# Worked Problems on an Antibody Interface: Archaeal Single-Stranded DNA-Binding Protein

The target is a single-stranded DNA-binding protein from Archaea, possibly one domain of it; such proteins coat and protect exposed DNA strands. The binder is an antibody Fv with a heavy and a light chain. Structures and outcomes here are all computed, none measured, so whether any design really binds is unknown.

Target sequence: MKKNKQEYETNETLVVVEERVGNTPEKKFRAGAVSATVWANRGQNQQGEPTEYKTISLERNYTDKEGKWQSTNSFRVNDLPKAKLVLEKAYEFLVLSA

Starting design, heavy then light chain: VH: EVQLQESGAELMKPGASVKISCKATGYNFIKYDIEWIKQRPGHSLEWIGEIFPLYGLTYYNEKVKGKVTFTADASSNTAYMQLSSLTSEDSAVYYCARLEGGESYWGQGTTLTVSS VL: DIELTQSPATLSVTPGDSVSLSCRASQSVNADLHWYQQKSHESPRLLIKYASQLESGIPSRFSGSGSGTDFTLSINSVETEDFGVYFCQQEYAELITFGGGTKLDIK

Folding the sequences together gives this model.
Amino acid sequence: MKKNKQEYETNETLVVVEERVGNTPEKKFRAGAVSATVWANRGQNQQGEPTEYKTISLERNYTDKEGKWQSTNSFRVNDLPKAKLVLEKAYEFLVLSA
Amino acid sequence: EVQLQESGAELMKPGASVKISCKATGYNFIKYDIEWIKQRPGHSLEWIGEIFPLYGLTYYNEKVKGKVTFTADASSNTAYMQLSSLTSEDSAVYYCARLEGGESYWGQGTTLTVSS
Amino acid sequence: DIELTQSPATLSVTPGDSVSLSCRASQSVNADLHWYQQKSHESPRLLIKYASQLESGIPSRFSGSGSGTDFTLSINSVETEDFGVYFCQQEYAELITFGGGTKLDIK
């Protein structure tokens, strides 16, 4: 078996094969019905080494016509002050805890 | 260190009103929801509602409509819950809490006793 | 409202036993479910956050599992300090709700 393949190493932490750690949030920041959730995900770099990276989801919860709680990524003007706040907290968490 | 300190026990007569305080220290008070929770003896925890102090926004459990009012004083880092028209059903321990994002900071509880 | 139904209501065990406590939600709450312990005359103490994440300072004999509507708190080898009432709480909705509790008693 010959071993002459040269592969270029990249500095990027690539999201090639992803799976959320346990499908549970690392941290959730809430202001009323608005939340920013930080997720820890697992992947591999180009050399197959395990890597971890974070993603953020922003959601608003509301009740539908049947009274069930739902989430949406659509925001009304009055939701934006809370959305701004929770994104700020999520960013600070990621930057300060890195 | 985050701490929530509630006011002391209250003994009240039916029909009166009472105001329970929750003083917060160790964090930026106005940027976090404060939750209020009721627990009657031998019962589970019942969420009453919340206030977001920065905007004074409140959200109440439908089961307590007309019974409770939340306020907050940013200058003293203190949240308040007022209960009106007291009955024996209002006898309980009342907690304030900060429960955002899987964090759990609870006041020590305020025991309210309503008796004739 | 999202109802959380806990079972059993009471569980009597001997120290050293292993137990599982159930919490069922009336709709999916994803993984936004937390477990608390409450001892007499004390504020609730967080044990497990987001269904399965052990809170700092909590003994490793506690563990949690589940997602969506069915959740389990497990205690391996119960100790005498573990007796008390256990509550689940969902954080999915703005309207927070708690389960009715499971009392863990010494046999």

Residues are numbered sequentially along each chain shown, without antibody numbering gaps.

In the starting model, the heavy chain meets the target's helix residues P81, K82, L85 and K89, while the light chain gathers around target W69. Both chains reach the strand running from target K27 to R30, a strongly basic stretch. Heavy E100 and E103 and light D32 face it with negative charge, and light Y50 lies against target P25 and K28.

Each variant is compared with the baseline, the best design so far. A variant that ranks higher becomes the new baseline; otherwise the baseline stays.

## 1. Heavy Y32R / light Y50R

Q: Heavy Y32, in CDR-H1, packs on target K89. Light Y50, in CDR-L2, packs on target P25 and K28 and hydrogen-bonds to the backbone of K28. What happens when both become arginine?

A: The variant ranks far lower, and the baseline stays. The model finds no reliable placement for either arginine. A likely reason is that both edits remove an aromatic ring from the interface.

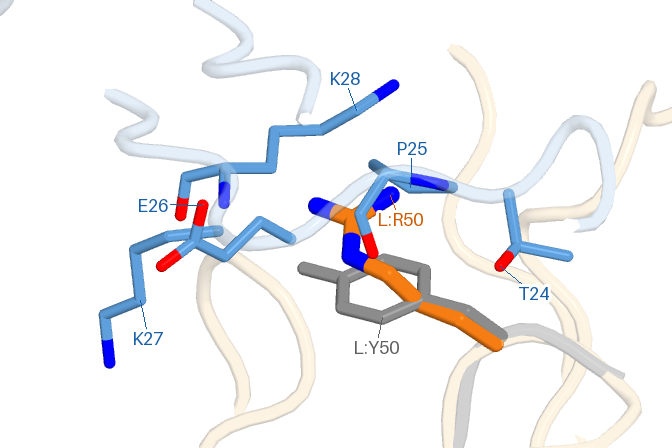
Close-up of light Y50R laid onto the earlier design's pose, with the old side chain gray, the new one orange and target residues T24, P25, E26, K27 and K28 blue. In every panel, a dashed line is a polar contact in that particular model; only those that persist from model to model count as bonds in the text.

## 2. Light Y50D

Q: The same light tyrosine, with its packing on target P25 and K28, now becomes aspartate, alone. Does a negative charge suit this basic neighborhood?

A: Binding is predicted to diminish greatly, so the baseline is unchanged. Again no trustworthy pose emerges. Opposite charge to target K28 evidently does not make up for the tyrosine, probably because the small aspartate lacks its aromatic surface.

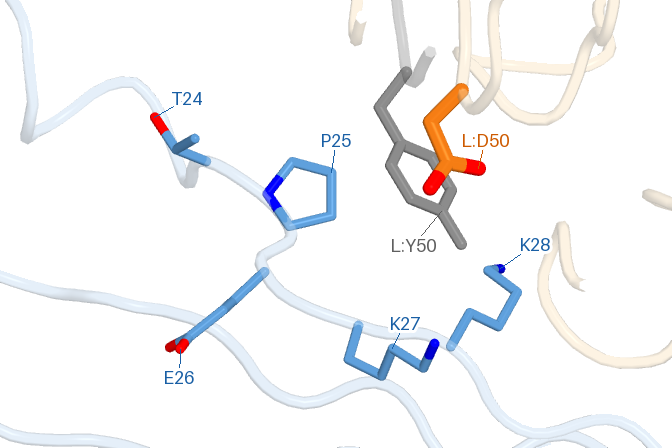
Close-up of light Y50D, with target residues T24, P25, E26, K27 and K28.

## 3. Heavy L57F / light D32G

Q: Heavy L57, in CDR-H2, packs on target K82. Light D32, in CDR-L1, forms a salt bridge with target K28. What do phenylalanine and glycine do in their places?

A: This one ranks far lower and is not carried forward. Neither new residue has a dependable position in the model. Glycine has no side chain with which to reach target K28, which may contribute, but the pair cannot be separated.

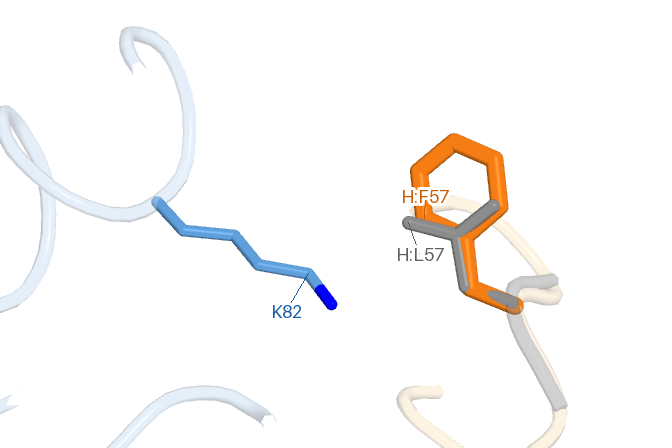
Close-up of heavy L57F laid onto the earlier design's pose, with target residue K82.

## 4. Light N30R

Q: Light N30, in CDR-L1, has no steady contact with the target. What does arginine do there?

A: It is predicted to boost binding, and the variant becomes the new baseline. Light R30 forms a salt bridge with target E59, a natural match of opposite charges. Nearby, light Y92 gains a hydrogen bond to target S71, and the backbones of light E91 and E94 gain bonds to target K28 and N61.

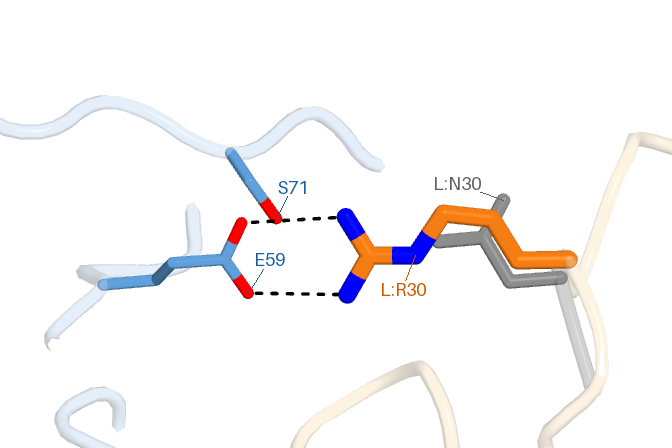
Close-up of light N30R, with target residues E59 and S71.

## 5. Light R30D / light Y92N

Q: Light R30 now pairs with target E59. Light Y92, in CDR-L3, packs on target W69, hydrogen-bonds to S71 and makes a backbone bond to K28. What follows from aspartate at 30 and asparagine at 92?

A: The ranking falls far below the baseline, which stays in place. The model offers no credible pose for either residue. Aspartate would set negative charge near negative target E59, and asparagine has no ring to lay on W69; either could matter.

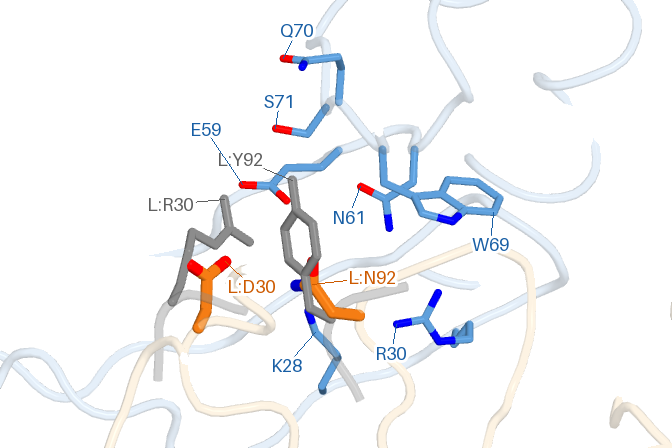
Close-up of light Y92N and light R30D, with target residues K28, R30, E59, N61, W69, Q70 and S71.

## 6. Light Y92M / light I96K

Q: Light Y92 keeps the contacts just described, and light I96, also in CDR-L3, packs on target R30. How do methionine and lysine fare?

A: Binding is predicted to diminish, though less drastically than in the previous variant; the baseline holds. M92 keeps only backbone bonds, to target R30 and N61, losing W69 and S71. K96 sits near target R30, and heavy E50 loses its salt bridge with that arginine. Repulsion between like charges is a plausible cause, alongside the lost ring.

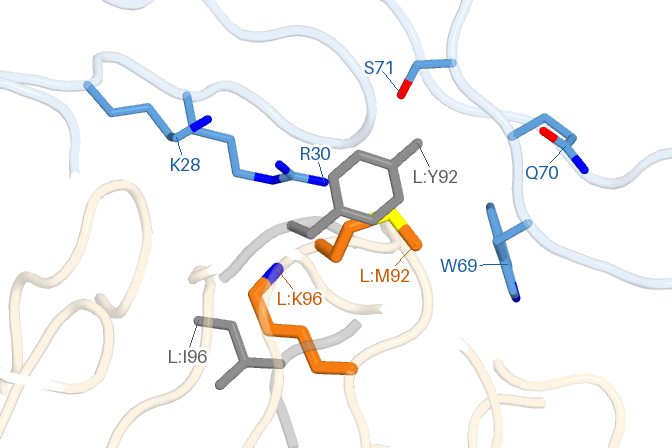
Close-up of light Y92M and light I96K, with target residues K28, R30, W69, Q70 and S71.

## 7. Heavy Y55L / light Q53V

Q: Heavy Y55, in CDR-H2, packs on target L85. Light Q53, in CDR-L2, hydrogen-bonds to the backbone of target P25. Can two nonpolar side chains replace them?

A: The variant ranks far lower, leaving the baseline as it was. Heavy L55 only grazes target K82, while light V53 packs on T24 without the former hydrogen bond. Leucine lacks tyrosine's ring and valine's side chain cannot hydrogen-bond, so both edits may cost something.

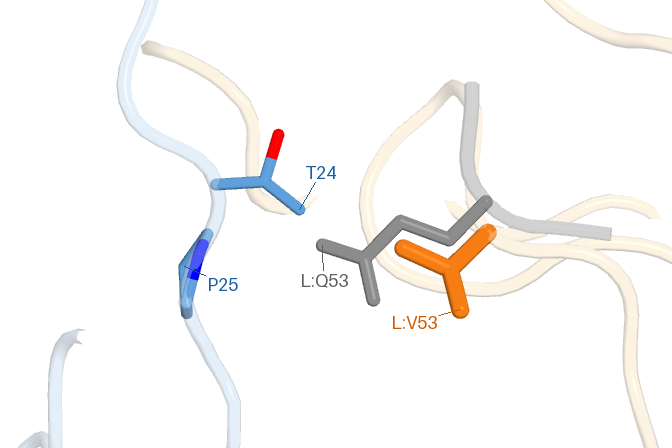
Close-up of light Q53V, with target residues T24 and P25.

## 8. Light D32F / light L95A

Q: Light D32 forms a salt bridge with target K28, and light L95, in CDR-L3, makes only slight contact with W69. What do phenylalanine and alanine do instead?

A: The pair ranks higher and becomes the baseline. F32 packs on target P25, K28, T37 and W39, and A95 packs on W69. The large aromatic side chain probably gains more contact than the lost charge pair gave, although the alanine may share the credit.

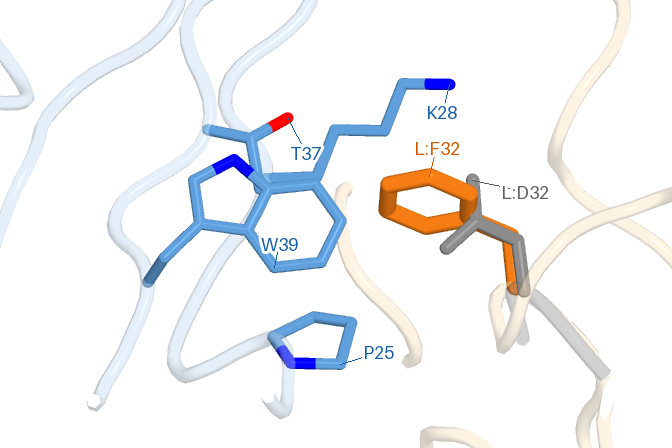
Close-up of light D32F, with target residues P25, K28, T37 and W39.

## 9. Light A93S

Q: Light A93, in CDR-L3, packs on target W69. Does serine change anything?

A: Hardly: the variant ranks level with the baseline, which is kept. S93 still packs on W69. Serine is only slightly larger than alanine, which fits the neutral result.

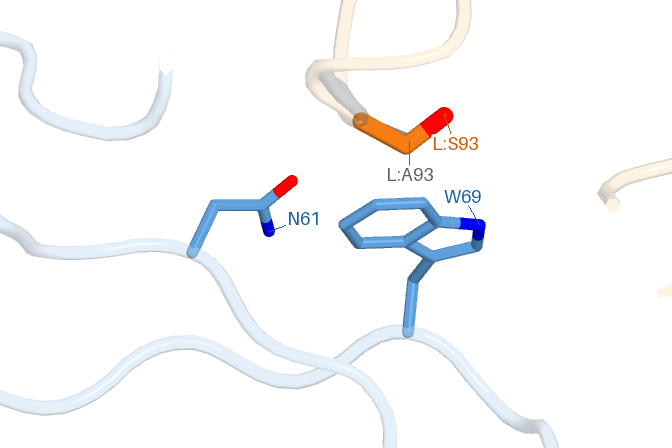
Close-up of light A93S, with target residues N61 and W69.

## 10. Heavy G101D

Q: Heavy G101, in CDR-H3, shares a backbone-to-backbone hydrogen bond with target K28. What does an added acidic side chain do beside this basic strand?

A: It is predicted to diminish binding, so the edit is dropped. Yet D101 keeps the bond to K28, adds a backbone bond to target K27, and packs on K27 and F29. These contacts do not explain the drop.

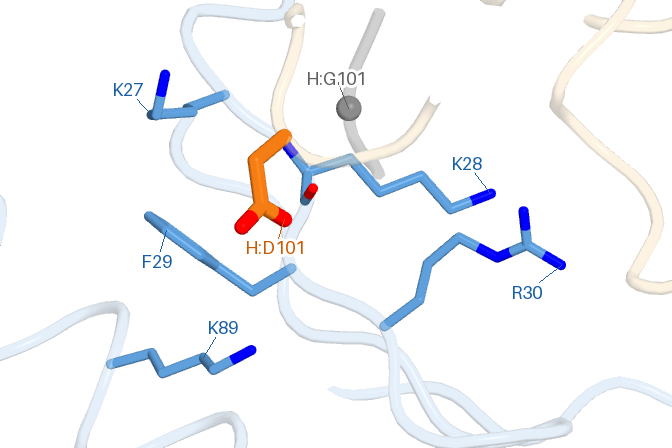
Close-up of heavy G101D, with target residues K27, K28, F29, R30 and K89.

## 11. Heavy E103K / light F32T

Q: Heavy E103, in CDR-H3, packs on target K27 and forms a salt bridge with it. Light F32 packs on target P25, K28, T37 and W39. What do lysine and threonine do?

A: The result ranks far lower, and the baseline survives. Neither replacement is placed with confidence. Lysine would bring like charge toward target K27, and threonine is smaller and has no ring; the two effects cannot be told apart.

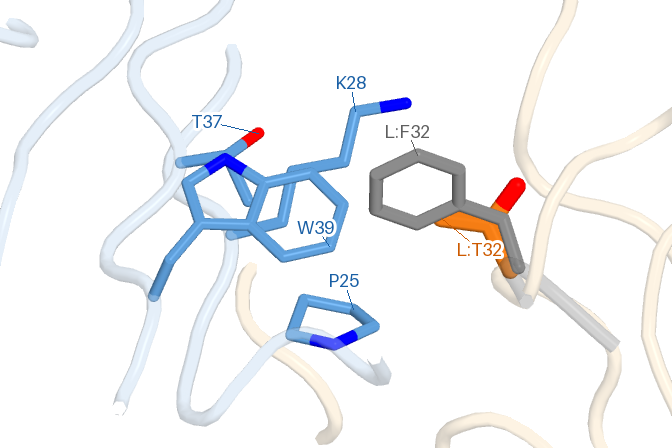
Close-up of light F32T, with target residues P25, K28, T37 and W39.

## 12. Heavy D33S / heavy E100K

Q: Heavy D33, in CDR-H1, hydrogen-bonds to the backbone of target G32. Heavy E100, in CDR-H3, packs on target F29 and R30, bonds to the backbones of both K27 and R30, and forms a salt bridge with K89. What if they become serine and lysine?

A: The variant ranks lower and goes no further. S33 has no lasting target contact, and K100 sits near target R30 with the same charge. Heavy E35 and E50 also lose their salt bridges with R30. Charge repulsion is the likeliest reason.

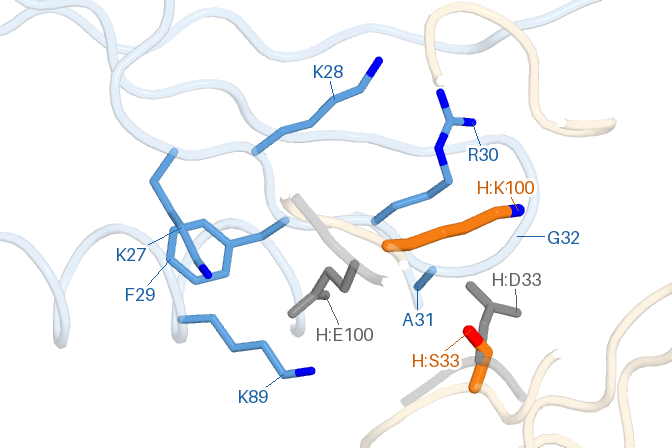
Close-up of heavy E100K and heavy D33S, with target residues K27, K28, F29, R30, A31, G32 and K89.

## 13. Light R30H / light A31V

Q: Light R30 holds its salt bridge with target E59, and its neighbor light A31 packs on target P25. How do histidine and valine compare?

A: Much worse in the ranking; the baseline remains. H30 makes no stable contact, while V31 still packs on P25. Histidine is smaller than arginine and often uncharged, which may explain the lost pairing with E59.

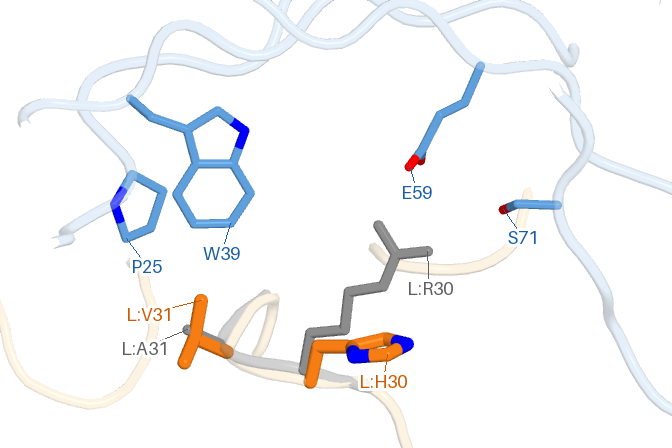
Close-up of light A31V and light R30H, with target residues P25, W39, E59 and S71.

## 14. Heavy K31R / heavy L57D

Q: Heavy K31, in CDR-H1, packs on target L85 and makes a backbone hydrogen bond to K89. Heavy L57 packs on target K82. What do arginine and aspartate do?

A: Together they are predicted to boost binding, and they form the new baseline. R31 keeps the old contacts, packs on K89 and adds a salt bridge with target E88. D57 still packs on K82 and now pairs with its charge. Opposite charges meeting at both sites offer a likely reason.

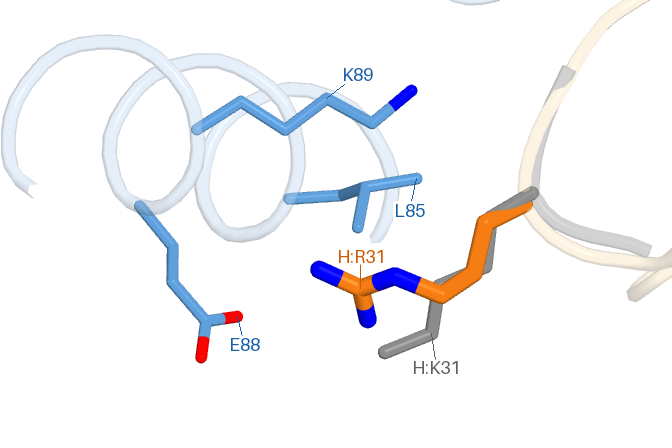
Close-up of heavy K31R, with target residues L85, E88 and K89.

## 15. Light E91F / light Y92V

Q: Light E91, in CDR-L3, packs on target R30 and makes a backbone bond to K28. Light Y92 packs on W69 and hydrogen-bonds to S71. What do phenylalanine and valine do?

A: They rank far lower, and the baseline is untouched. F91 shifts its packing to target K28. V92 still packs on W69 but loses S71, and heavy E35 loses its salt bridge with target R30. Valine lacks tyrosine's ring and hydroxyl, a possible part of the cost.

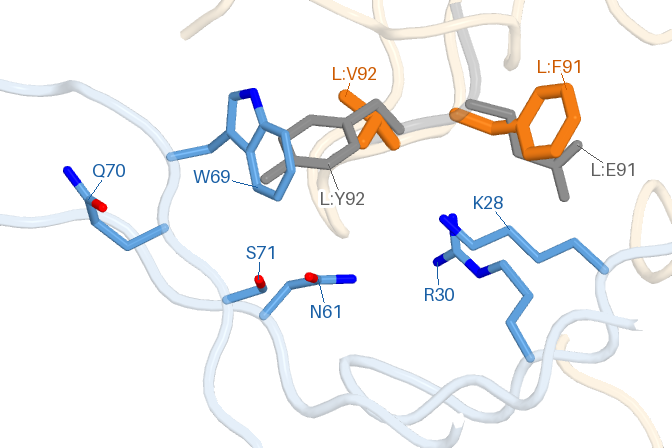
Close-up of light Y92V and light E91F, with target residues K28, R30, N61, W69, Q70 and S71.

## 16. Heavy R31H / heavy D57E

Q: Heavy R31 pairs with target E88 and packs on L85 and K89; heavy D57 pairs with target K82. Do histidine and glutamate serve as well?

A: About equally well: there is no clear change in rank, and the baseline is kept. H31 still packs on L85 and keeps the backbone bond to K89, but loses E88. E57 preserves the salt bridge with K82, as expected from its matching charge.

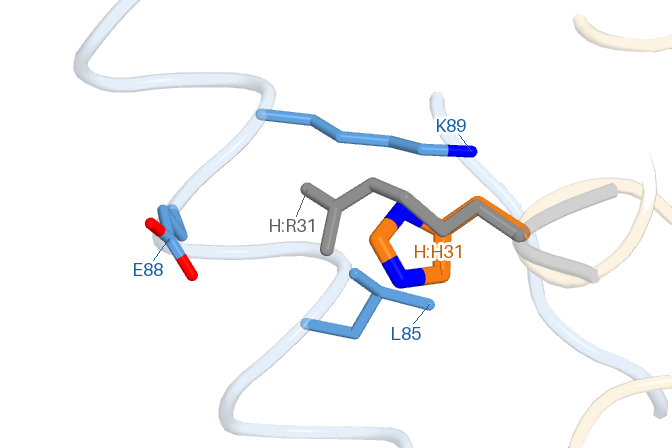
Close-up of heavy R31H, with target residues L85, E88 and K89.

## 17. Light R30F

Q: Light R30, paired with target E59, becomes phenylalanine, alone. Can an aromatic ring take over?

A: No, by this prediction: the variant ranks far lower and the baseline stands. F30 packs on target L85 instead, and light E94 loses its hydrogen bond to the backbone of A33. Phenylalanine has no charge to offer E59, the probable weakness.

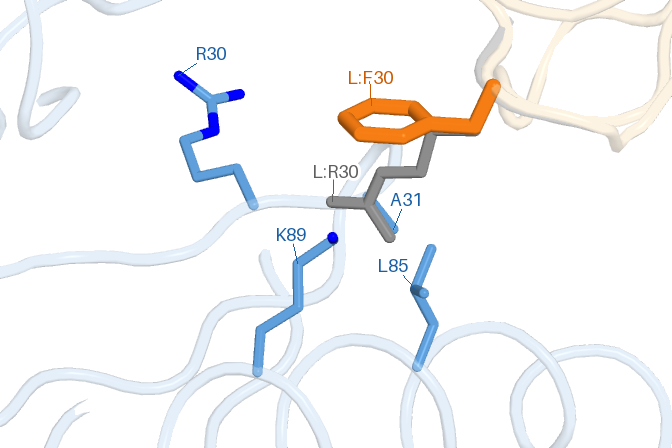
Close-up of light R30F, with the old binder laid onto the new pose and target residues R30, A31, L85 and K89.

## The final design

The best design overall is variant 14, which combines light N30R, D32F and L95A with heavy K31R and L57D. It ranks far higher than the starting design, and its predicted interface is confident.

Final design, heavy then light chain: VH: EVQLQESGAELMKPGASVKISCKATGYNFIRYDIEWIKQRPGHSLEWIGEIFPLYGDTYYNEKVKGKVTFTADASSNTAYMQLSSLTSEDSAVYYCARLEGGESYWGQGTTLTVSS VL: DIELTQSPATLSVTPGDSVSLSCRASQSVRAFLHWYQQKSHESPRLLIKYASQLESGIPSRFSGSGSGTDFTLSINSVETEDFGVYFCQQEYAEAITFGGGTKLDIK

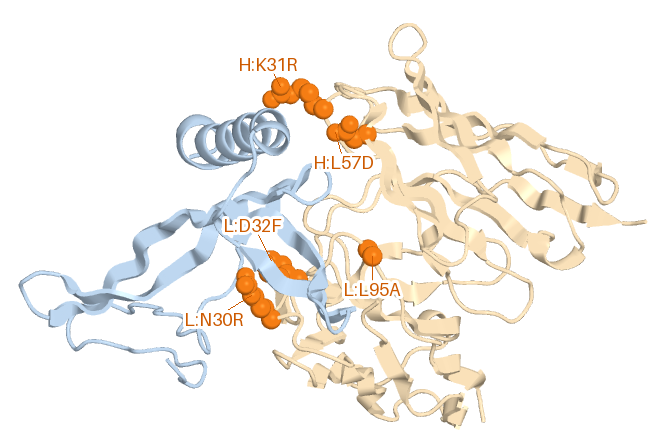
The whole final complex, with the target pale blue, the binder pale orange and the side chains that differ from the start shown as orange spheres.

## What this target wants from a binder

The clearest lessons come from edits made alone. At light 50, the predictions favor tyrosine against target P25 and K28; aspartate fails there despite its favorable charge. At light 30 they favor arginine, which pairs with target E59. Phenylalanine fails there alone, and aspartate and histidine fail in company. Heavy 101 is best left as glycine, for reasons the contacts do not show, while light 93 accepts alanine or serine against W69.

Other lessons are shared between paired edits. Light 32 seems to want a large aromatic side chain near target P25 and W39. Light 92 seems to want tyrosine for W69 and S71, since asparagine, methionine and valine all appear in lower-ranked variants. Heavy 57 suits an acid facing target K82, whether aspartate or glutamate. Heavy 31 can be arginine or histidine, so its salt bridge with E88 does not look essential.

Above all, the predictions favor acids at heavy 100 and 103, facing the target's basic K27, R30 and K89, and they warn against lysine there or at light 96. Positive charge belongs near the target's own acids, above all E59. Charge alone is not enough, though: an acid at light 50 or heavy 101 ranks lower even beside that basic strand.